Researcher: The target is a DNA-binding helix-turn-helix protein from the Terrabacteria group: MDVRNKIKQIRLQSLLSQQDFAKQINVSFCTVNRWENGKAIPNYKALSNIKDFCKKRGIAFDVDIIHVEESK

The starting antibody Fv, numbered sequentially along its heavy (HC) and light (LC) chains, is: VH: EVQLVQSGAEVKKPGSSVKVSCKASGYTFTDYDLSWVRQAPGQGLEWMGVIYPEAGKANYAQKFQGRVTITADESTSTAYMELSSLRSEDTAVYYCARGGSDDWNLLPYWGQGTLVTVSS VL: NFMLTQPHSVSESPGKTVTISCTRSSGSIRKSYVQWYQQRPGSAPTTVIYEDDKRPSGVPDRFSGSIDSSSNSASLTISGLKTEDEADYYCQSIDVSLYGLVFGGGTKLTVL

Predicted structure:
Amino acid sequence: MDVRNKIKQIRLQSLLSQQDFAKQINVSFCTVNRWENGKAIPNYKALSNIKDFCKKRGIAFDVDIIHVEESK
Amino acid sequence: EVQLVQSGAEVKKPGSSVKVSCKASGYTFTDYDLSWVRQAPGQGLEWMGVIYPEAGKANYAQKFQGRVTITADESTSTAYMELSSLRSEDTAVYYCARGGSDDWNLLPYWGQGTLVTVSS
Amino acid sequence: NFMLTQPHSVSESPGKTVTISCTRSSGSIRKSYVQWYQQRPGSAPTTVIYEDDKRPSGVPDRFSGSIDSSSNSASLTISGLKTEDEADYYCQSIDVSLYGLVFGGGTKLTVL
Repeated sequence: MDVRNKIKQIRLQSLLSQQDFAKQINVSFCTVNRWENGKAIPNYKALSNIKDFCKKRGIAFDVDIIHVEESK
Repeated sequence: EVQLVQSGAEVKKPGSSVKVSCKASGYTFTDYDLSWVRQAPGQGLEWMGVIYPEAGKANYAQKFQGRVTITADESTSTAYMELSSLRSEDTAVYYCARGGSDDWNLLPYWGQGTLVTVSS
Repeated sequence: NFMLTQPHSVSESPGKTVTISCTRSSGSIRKSYVQWYQQRPGSAPTTVIYEDDKRPSGVPDRFSGSIDSSSNSASLTISGLKTEDEADYYCQSIDVSLYGLVFGGGTKLTVL
């Protein structure tokens, strides 16, 4: 499952519009729209904010689906 | 003003490794992803990977998986790209480039480039 | 997962208009934004178009970007060509499934 579909699933599970979801994770509506339409890939900070949003709501979000490896 | 200043040119033998540095200034280093892109002589741009410095996490292009390691040092605001098992086709200019505030697919800021020459 | 194909070179006279194409090999060109970079010899790339058709501050309005769904391509158009426009031009998009950037092969623009 690619990241755009995962973000959309999380938002729809939360019963939020793109605009309200964007407010919850501190980005613009246009940013959420870009992600869900596959126009852009969220940076890791944005993914961390989405992960925190999911944790507060008991929604599973596995960042390993984006192939991030620890390098430090 | 955002600046990315890279280490100087290097000459390496096949089979060795190279580590190129990229010192960032003019922004909060941990807030942005940083990519590495290379360019062989007379050839195009090739994306190698990206790092998120706060988490110390990197993602690599499949072509470079297993040979490249991208790291970051928050205390010096410096990212590093290490490429191992060098071959002549690794001769290239290596660039670091900073992504955007919400997503990293646009590279608005680039370092000056570091020429790495691999020859016997 | 997909390639972006550009002509190897294009040339045109000062004052004229040139168009550089960027064709996506699989999936729709509209699935992700296309950026365009200019690279002069010995210099790092600079952005001339982002998000298909937007210009960064400082880029002349004679640079424009467009998308053509029927040919599955993006285009960079430079009107009123000047000798300083002579450079290499790269298109760039994203592959969401690979979490990575894809660059076109580059086009050398000669202004004769």

Modeller: All structures and binding effects here are predictions, not experimental findings.

Researcher: The first variant changes HC aspartate 102 to asparagine, HC asparagine 105 to tryptophan and LC lysine 31 to glutamine. On the target, the aspartate contacts Val27, Thr31 and Asn43, the asparagine touches Ala40, and the lysine sits near like-charged Arg4. Is this favourable for binding?

Modeller: No, it is predicted to be unfavourable, so the starting design stays. No reliable pose emerges to show which substitution is responsible.

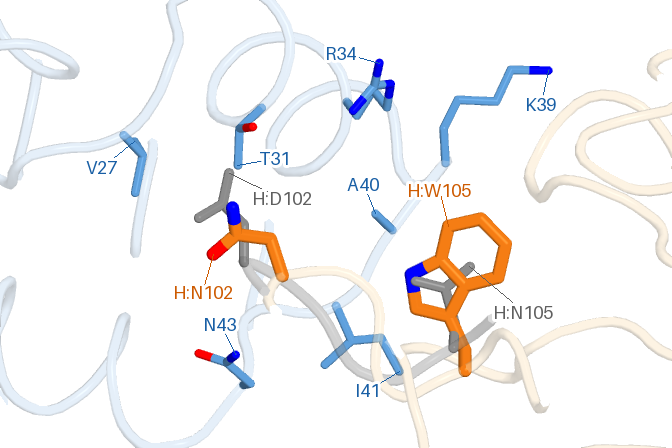
HC aspartate 102 to asparagine and asparagine 105 to tryptophan, with old side chains gray, new ones orange, and target residues, including Thr31 and Ala40, blue. Throughout, dashed lines are the polar contacts of just the one model drawn; the text goes by what most predictions agree on, which may be fewer bonds.

Researcher: How do HC asparagine 59 to serine, HC aspartate 102 to serine and LC tyrosine 99 to aspartate look for binding? The asparagine touches target His67, the aspartate hydrogen-bonds to Thr31, and the tyrosine contacts Ile41, Pro42 and Ile66.

Modeller: Poor; predicted binding deteriorates. The pose is uncertain, though a charge beside the target's isoleucines could be costly.

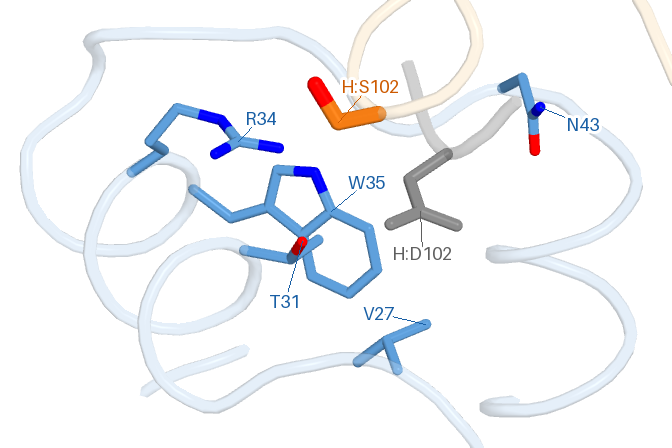
HC aspartate 102 to serine, overlaid on the earlier pose near target Val27 and Thr31.

Researcher: Take HC lysine 57 to arginine, LC isoleucine 94 to histidine and LC tyrosine 99 to serine. The lysine lies against target Tyr44, Val68 and Glu70, the isoleucine against Ala40 and Ile41, and the tyrosine against Ile41 and Ile66. Stronger or weaker?

Modeller: Much stronger in the prediction, making this the running best. LC His94 hydrogen-bonds to the backbone of target Gly38 and Lys39, HC Arg57 touches Val68, and LC Ser99 has no steady partner. HC Asp102 and Asp103 gain bonds to target Arg34 and Trp35, respectively. The added polar contacts may explain the gain, but no substitution is isolated.

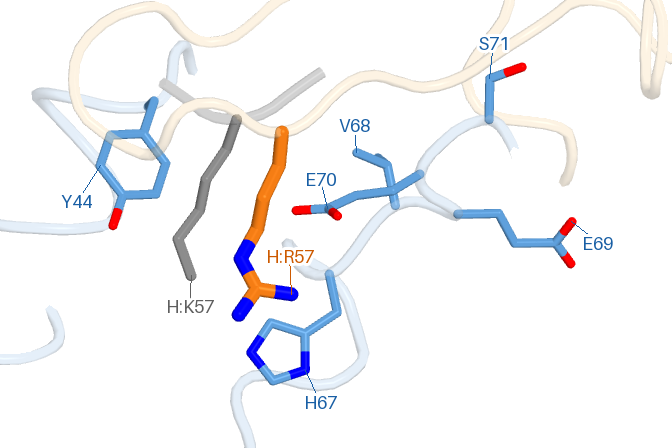
HC lysine 57 to arginine, near target Tyr44, Val68 and Glu70.

Researcher: Is affinity gained or lost with HC tyrosine 52 to lysine, arginine 57 to threonine and asparagine 59 to serine? All three touch target Val68, the asparagine only faintly, and the tyrosine also meets Tyr44.

Modeller: Predicted affinity falls sharply, with no dependable pose. Losing aromatic packing against target Tyr44 may contribute.

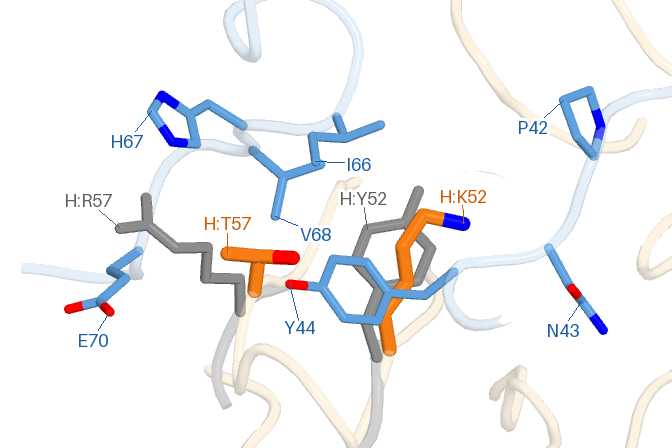
HC arginine 57 to threonine and tyrosine 52 to lysine, overlaid on the earlier pose near target Tyr44 and Val68.

Researcher: Does LC tyrosine 33 to glutamate make the binder stickier? The tyrosine rests against target Arg34 and Lys39, with a backbone hydrogen bond to the latter.

Modeller: Yes, stickier as modelled, and it becomes the running best. Glutamate keeps those contacts and adds a salt bridge to target Arg34. That charge pairing probably outweighs HC Asp102 losing its bonds to target Thr31 and Arg34.

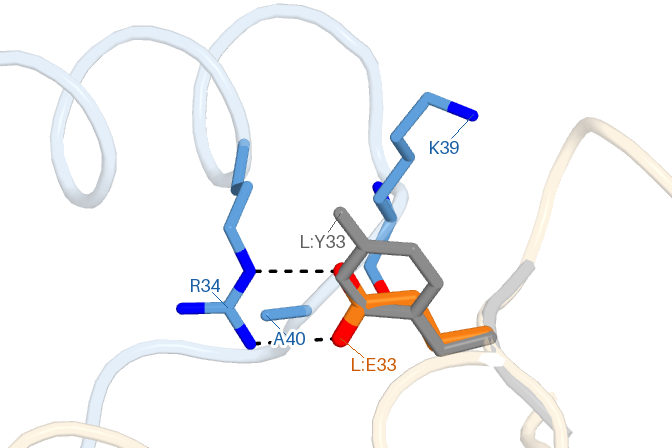
LC tyrosine 33 to glutamate, near target Arg34 and Lys39.

Researcher: What consequence does HC tryptophan 104 to phenylalanine have? The tryptophan packs against target Ile41 and Asn43 and pairs backbones with Ile41.

Modeller: Predicted binding becomes far weaker, and the pose is unresolved. The smaller ring probably cannot cover this surface as the indole does.

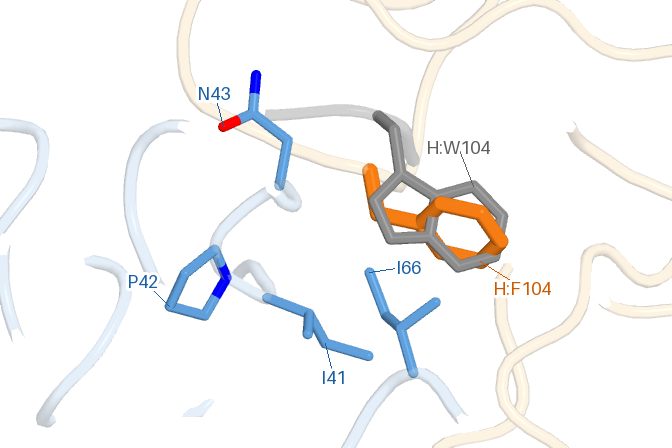
HC tryptophan 104 to phenylalanine, near target Ile41 and Asn43.

Researcher: Is returning HC arginine 57 to lysine favourable? The arginine touches target Val68.

Modeller: It is predicted to be neutral, so arginine stays. Lysine makes no lasting contact, suggesting that this packing matters little and that the earlier large gain owes more to the LC substitutions.

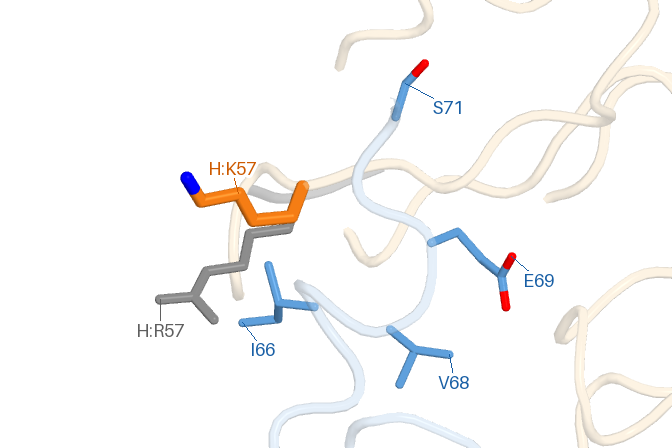
HC arginine 57 to lysine, near target Val68.

Researcher: How do HC glycine 56 to asparagine, HC aspartate 102 to tyrosine and LC glutamate 33 to aspartate look? The glycine bonds to target Ser71, the aspartate contacts Thr31 and Asn43, and the glutamate meets Arg34 and Lys39.

Modeller: Unremarkable; computed binding is about unchanged, and the running best stays. LC Asp33 forms salt bridges with target Arg34 and Lys39, and HC Tyr102 reaches Val27. However, the Ser71 bond disappears, as does HC Asp103's bridge to Arg34, so gains and losses may cancel.

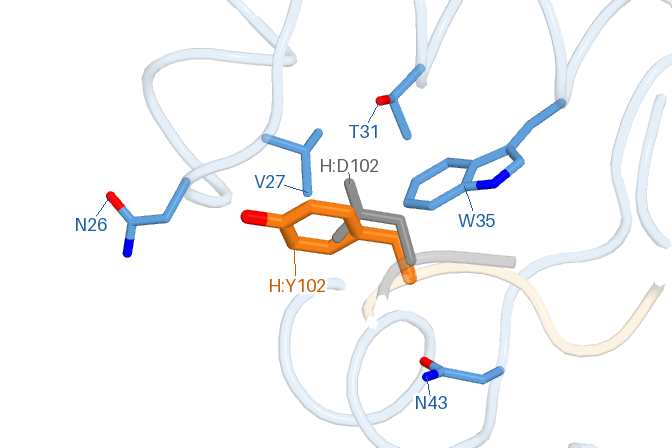
HC aspartate 102 to tyrosine, near target Val27, Thr31 and Asn43.

Researcher: Consider HC aspartate 33 to isoleucine, alanine 55 to isoleucine and asparagine 59 to leucine. The aspartate touches target Asn43 and bonds to Tyr44's backbone, the alanine touches Tyr44, and the asparagine grazes His67 and Val68. Stronger or weaker?

Modeller: Much weaker by prediction, without a trustworthy pose. One possible cause is that isoleucine's side chain cannot replace the aspartate's hydrogen bond.

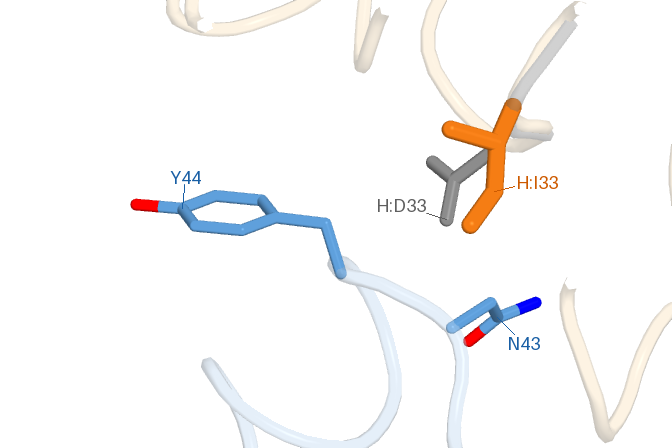
HC aspartate 33 to isoleucine, overlaid on the earlier pose near target Asn43 and Tyr44.

Researcher: Is affinity gained or lost with HC threonine 30 to serine, HC tryptophan 104 to phenylalanine and LC glutamate 33 to tyrosine? The threonine has no stable contact, the tryptophan covers target Ile41 and Asn43, and the glutamate pairs with Arg34.

Modeller: A large loss is predicted. HC Ser30 finds no partner, HC Phe104 keeps target Ile41 but loses Asn43, and LC positions 33 and 51 lose their bridges to Arg34. The single-substitution variants point to the phenylalanine and tyrosine as likely causes.

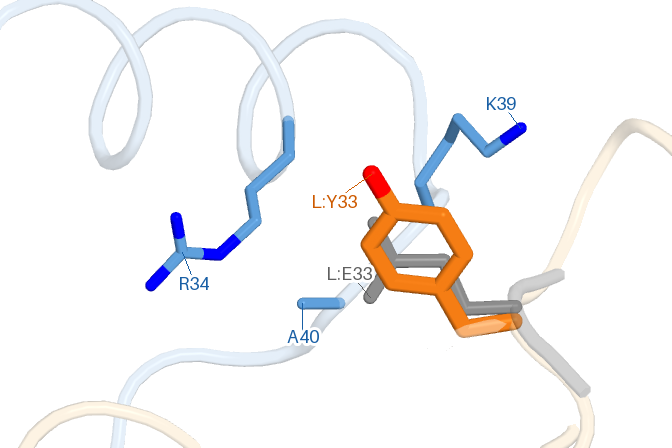
LC glutamate 33 to tyrosine, near target Arg34 and Lys39.

Researcher: Do HC serine 101 to histidine, aspartate 102 to tyrosine and asparagine 105 to isoleucine make it stickier? The first two bond through their backbones to target Asn43, while the asparagine touches Ala40 and bonds to Ile41's backbone.

Modeller: No, far less sticky as modelled, with no clear pose. The same tyrosine appears in a neutral variant, so suspicion falls on histidine's bulk or the loss of asparagine's hydrogen bond.

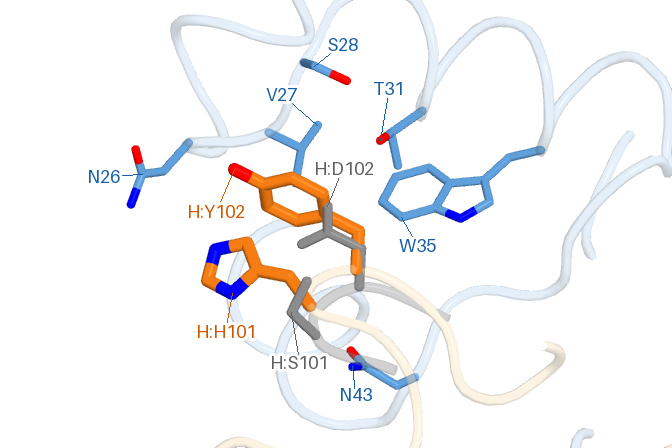
HC aspartate 102 to tyrosine and serine 101 to histidine, near target Val27 and Asn43.

Researcher: What follows from HC aspartate 31 to tryptophan? The aspartate forms a salt bridge with target Lys45.

Modeller: Computed binding becomes much weaker. Tryptophan packs against Lys45 and gains a backbone hydrogen bond to it, but these apparently cannot replace the charge pair.

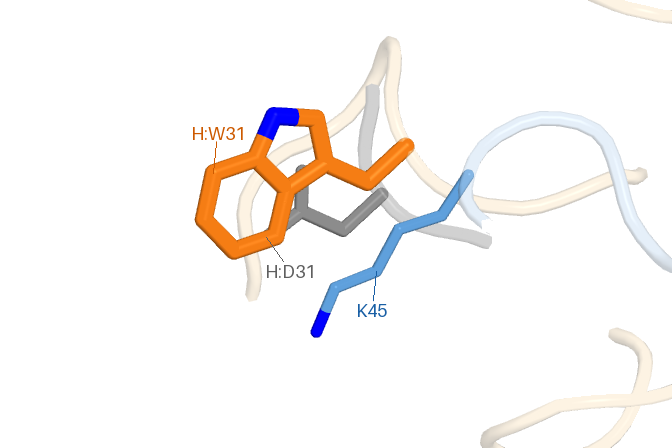
HC aspartate 31 to tryptophan, beside target Lys45.

Researcher: Are HC glycine 56 to histidine, HC aspartate 103 to isoleucine and LC histidine 94 to tryptophan favourable? The glycine bonds to target Ser71, the aspartate to Arg34 and Trp35, and the histidine to Gly38 and Lys39.

Modeller: No, the prediction is strongly unfavourable. The binder cannot be placed reliably, but replacing two polar anchors with hydrophobic groups is a plausible cause.

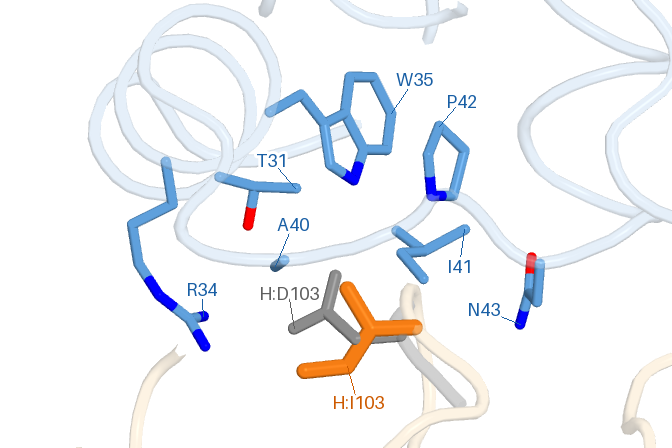
HC aspartate 103 to isoleucine, near target Arg34 and Trp35.

Researcher: How do HC aspartate 33 to leucine, HC glycine 56 to serine and LC lysine 31 to leucine look? The aspartate contacts target Asn43 and Tyr44, the glycine bonds to Ser71, and the lysine brushes Asn37, Gly38 and Lys39.

Modeller: Very poor; expected binding deteriorates greatly. No firm pose explains it, though this variant again removes HC Asp33 and its hydrogen bond.

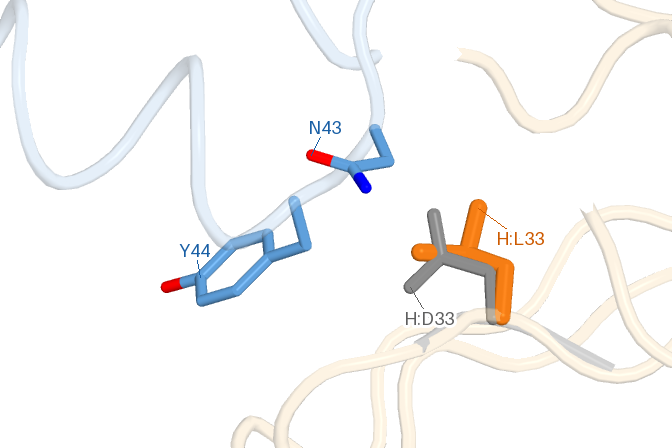
HC aspartate 33 to leucine, overlaid on the earlier pose near target Asn43 and Tyr44.

Researcher: Take HC tyrosine 52 to isoleucine, LC arginine 30 to phenylalanine and LC valine 96 to isoleucine. The tyrosine meets target Tyr44 and Val68, the arginine grazes Lys39, and the valine touches Gly38. Stronger or weaker?

Modeller: Far weaker in the prediction, with an uncertain pose. Both variants lacking HC Tyr52 fare badly, suggesting its ring matters, although neither isolates it.

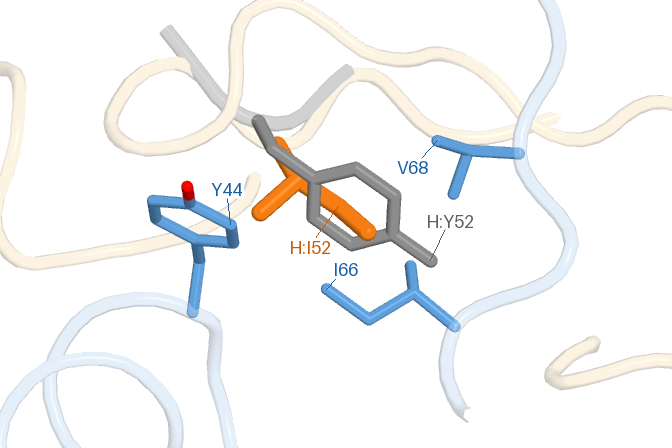
HC tyrosine 52 to isoleucine, overlaid on the earlier pose near target Tyr44 and Val68.

Researcher: Is affinity gained or lost with HC aspartate 102 to leucine, LC lysine 31 to aspartate and LC serine 99 to tyrosine? The aspartate contacts target Thr31 and Asn43, the lysine skims Asn37 through Lys39, and the serine just reaches Ile41.

Modeller: It gains predicted affinity and becomes the running best. HC Leu102 packs against target Val27 while keeping the Asn43 backbone bond, and LC Tyr99 meets Val3, Ile41 and His67. LC Asp31 still makes only glancing contact. Added hydrophobic packing and a negative charge near target Lys39 may both help, but their shares are unknown.

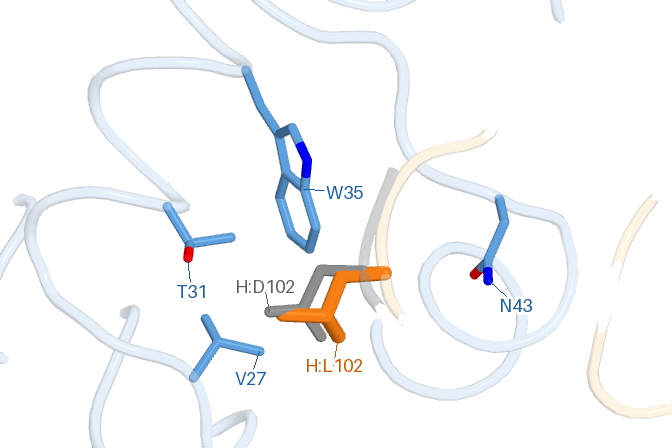
HC aspartate 102 to leucine, near target Val27, Thr31 and Asn43.

Researcher: Which design is best overall?

Modeller: That last variant, predicted to bind far better than the start. It carries HC Arg57 and Leu102 and LC Asp31, Glu33 and His94, with LC Tyr99 restored: VH: EVQLVQSGAEVKKPGSSVKVSCKASGYTFTDYDLSWVRQAPGQGLEWMGVIYPEAGRANYAQKFQGRVTITADESTSTAYMELSSLRSEDTAVYYCARGGSLDWNLLPYWGQGTLVTVSS VL: NFMLTQPHSVSESPGKTVTISCTRSSGSIRDSEVQWYQQRPGSAPTTVIYEDDKRPSGVPDRFSGSIDSSSNSASLTISGLKTEDEADYYCQSHDVSLYGLVFGGGTKLTVL

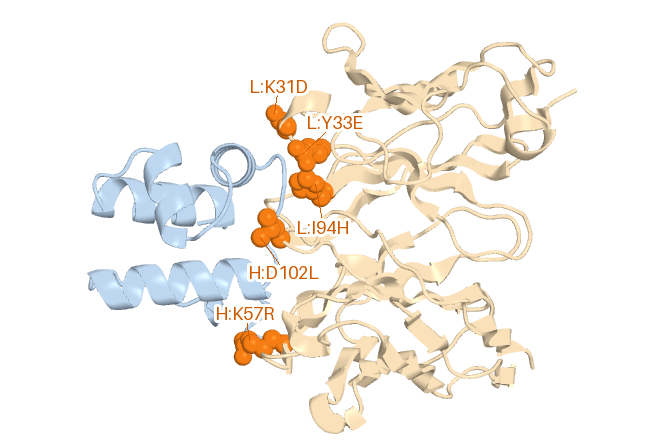
The final complex, with the target pale blue, the binder pale orange and side chains that differ from the start as orange spheres.

Researcher: What does this target want from a binder?

Modeller: The predictions favour acidic partners for its basic residues: HC Asp31 for target Lys45, and LC Glu33 and probably HC Asp103 for Arg34. They also favour HC Trp104 covering target Ile41 and Asn43, within a loop held to both by backbone hydrogen bonds.

Combined substitutions suggest, less firmly, keeping polar side chains that bond to the target's backbone, namely HC Asp33, HC Asn105 and LC His94. They also support packing from HC Tyr52, HC Leu102 and perhaps LC Tyr99, although one much-improved variant lacks that last ring. HC position 57 accepts lysine or arginine. Avoid shrinking HC Trp104 or trading the charged and polar anchors for hydrophobic bulk.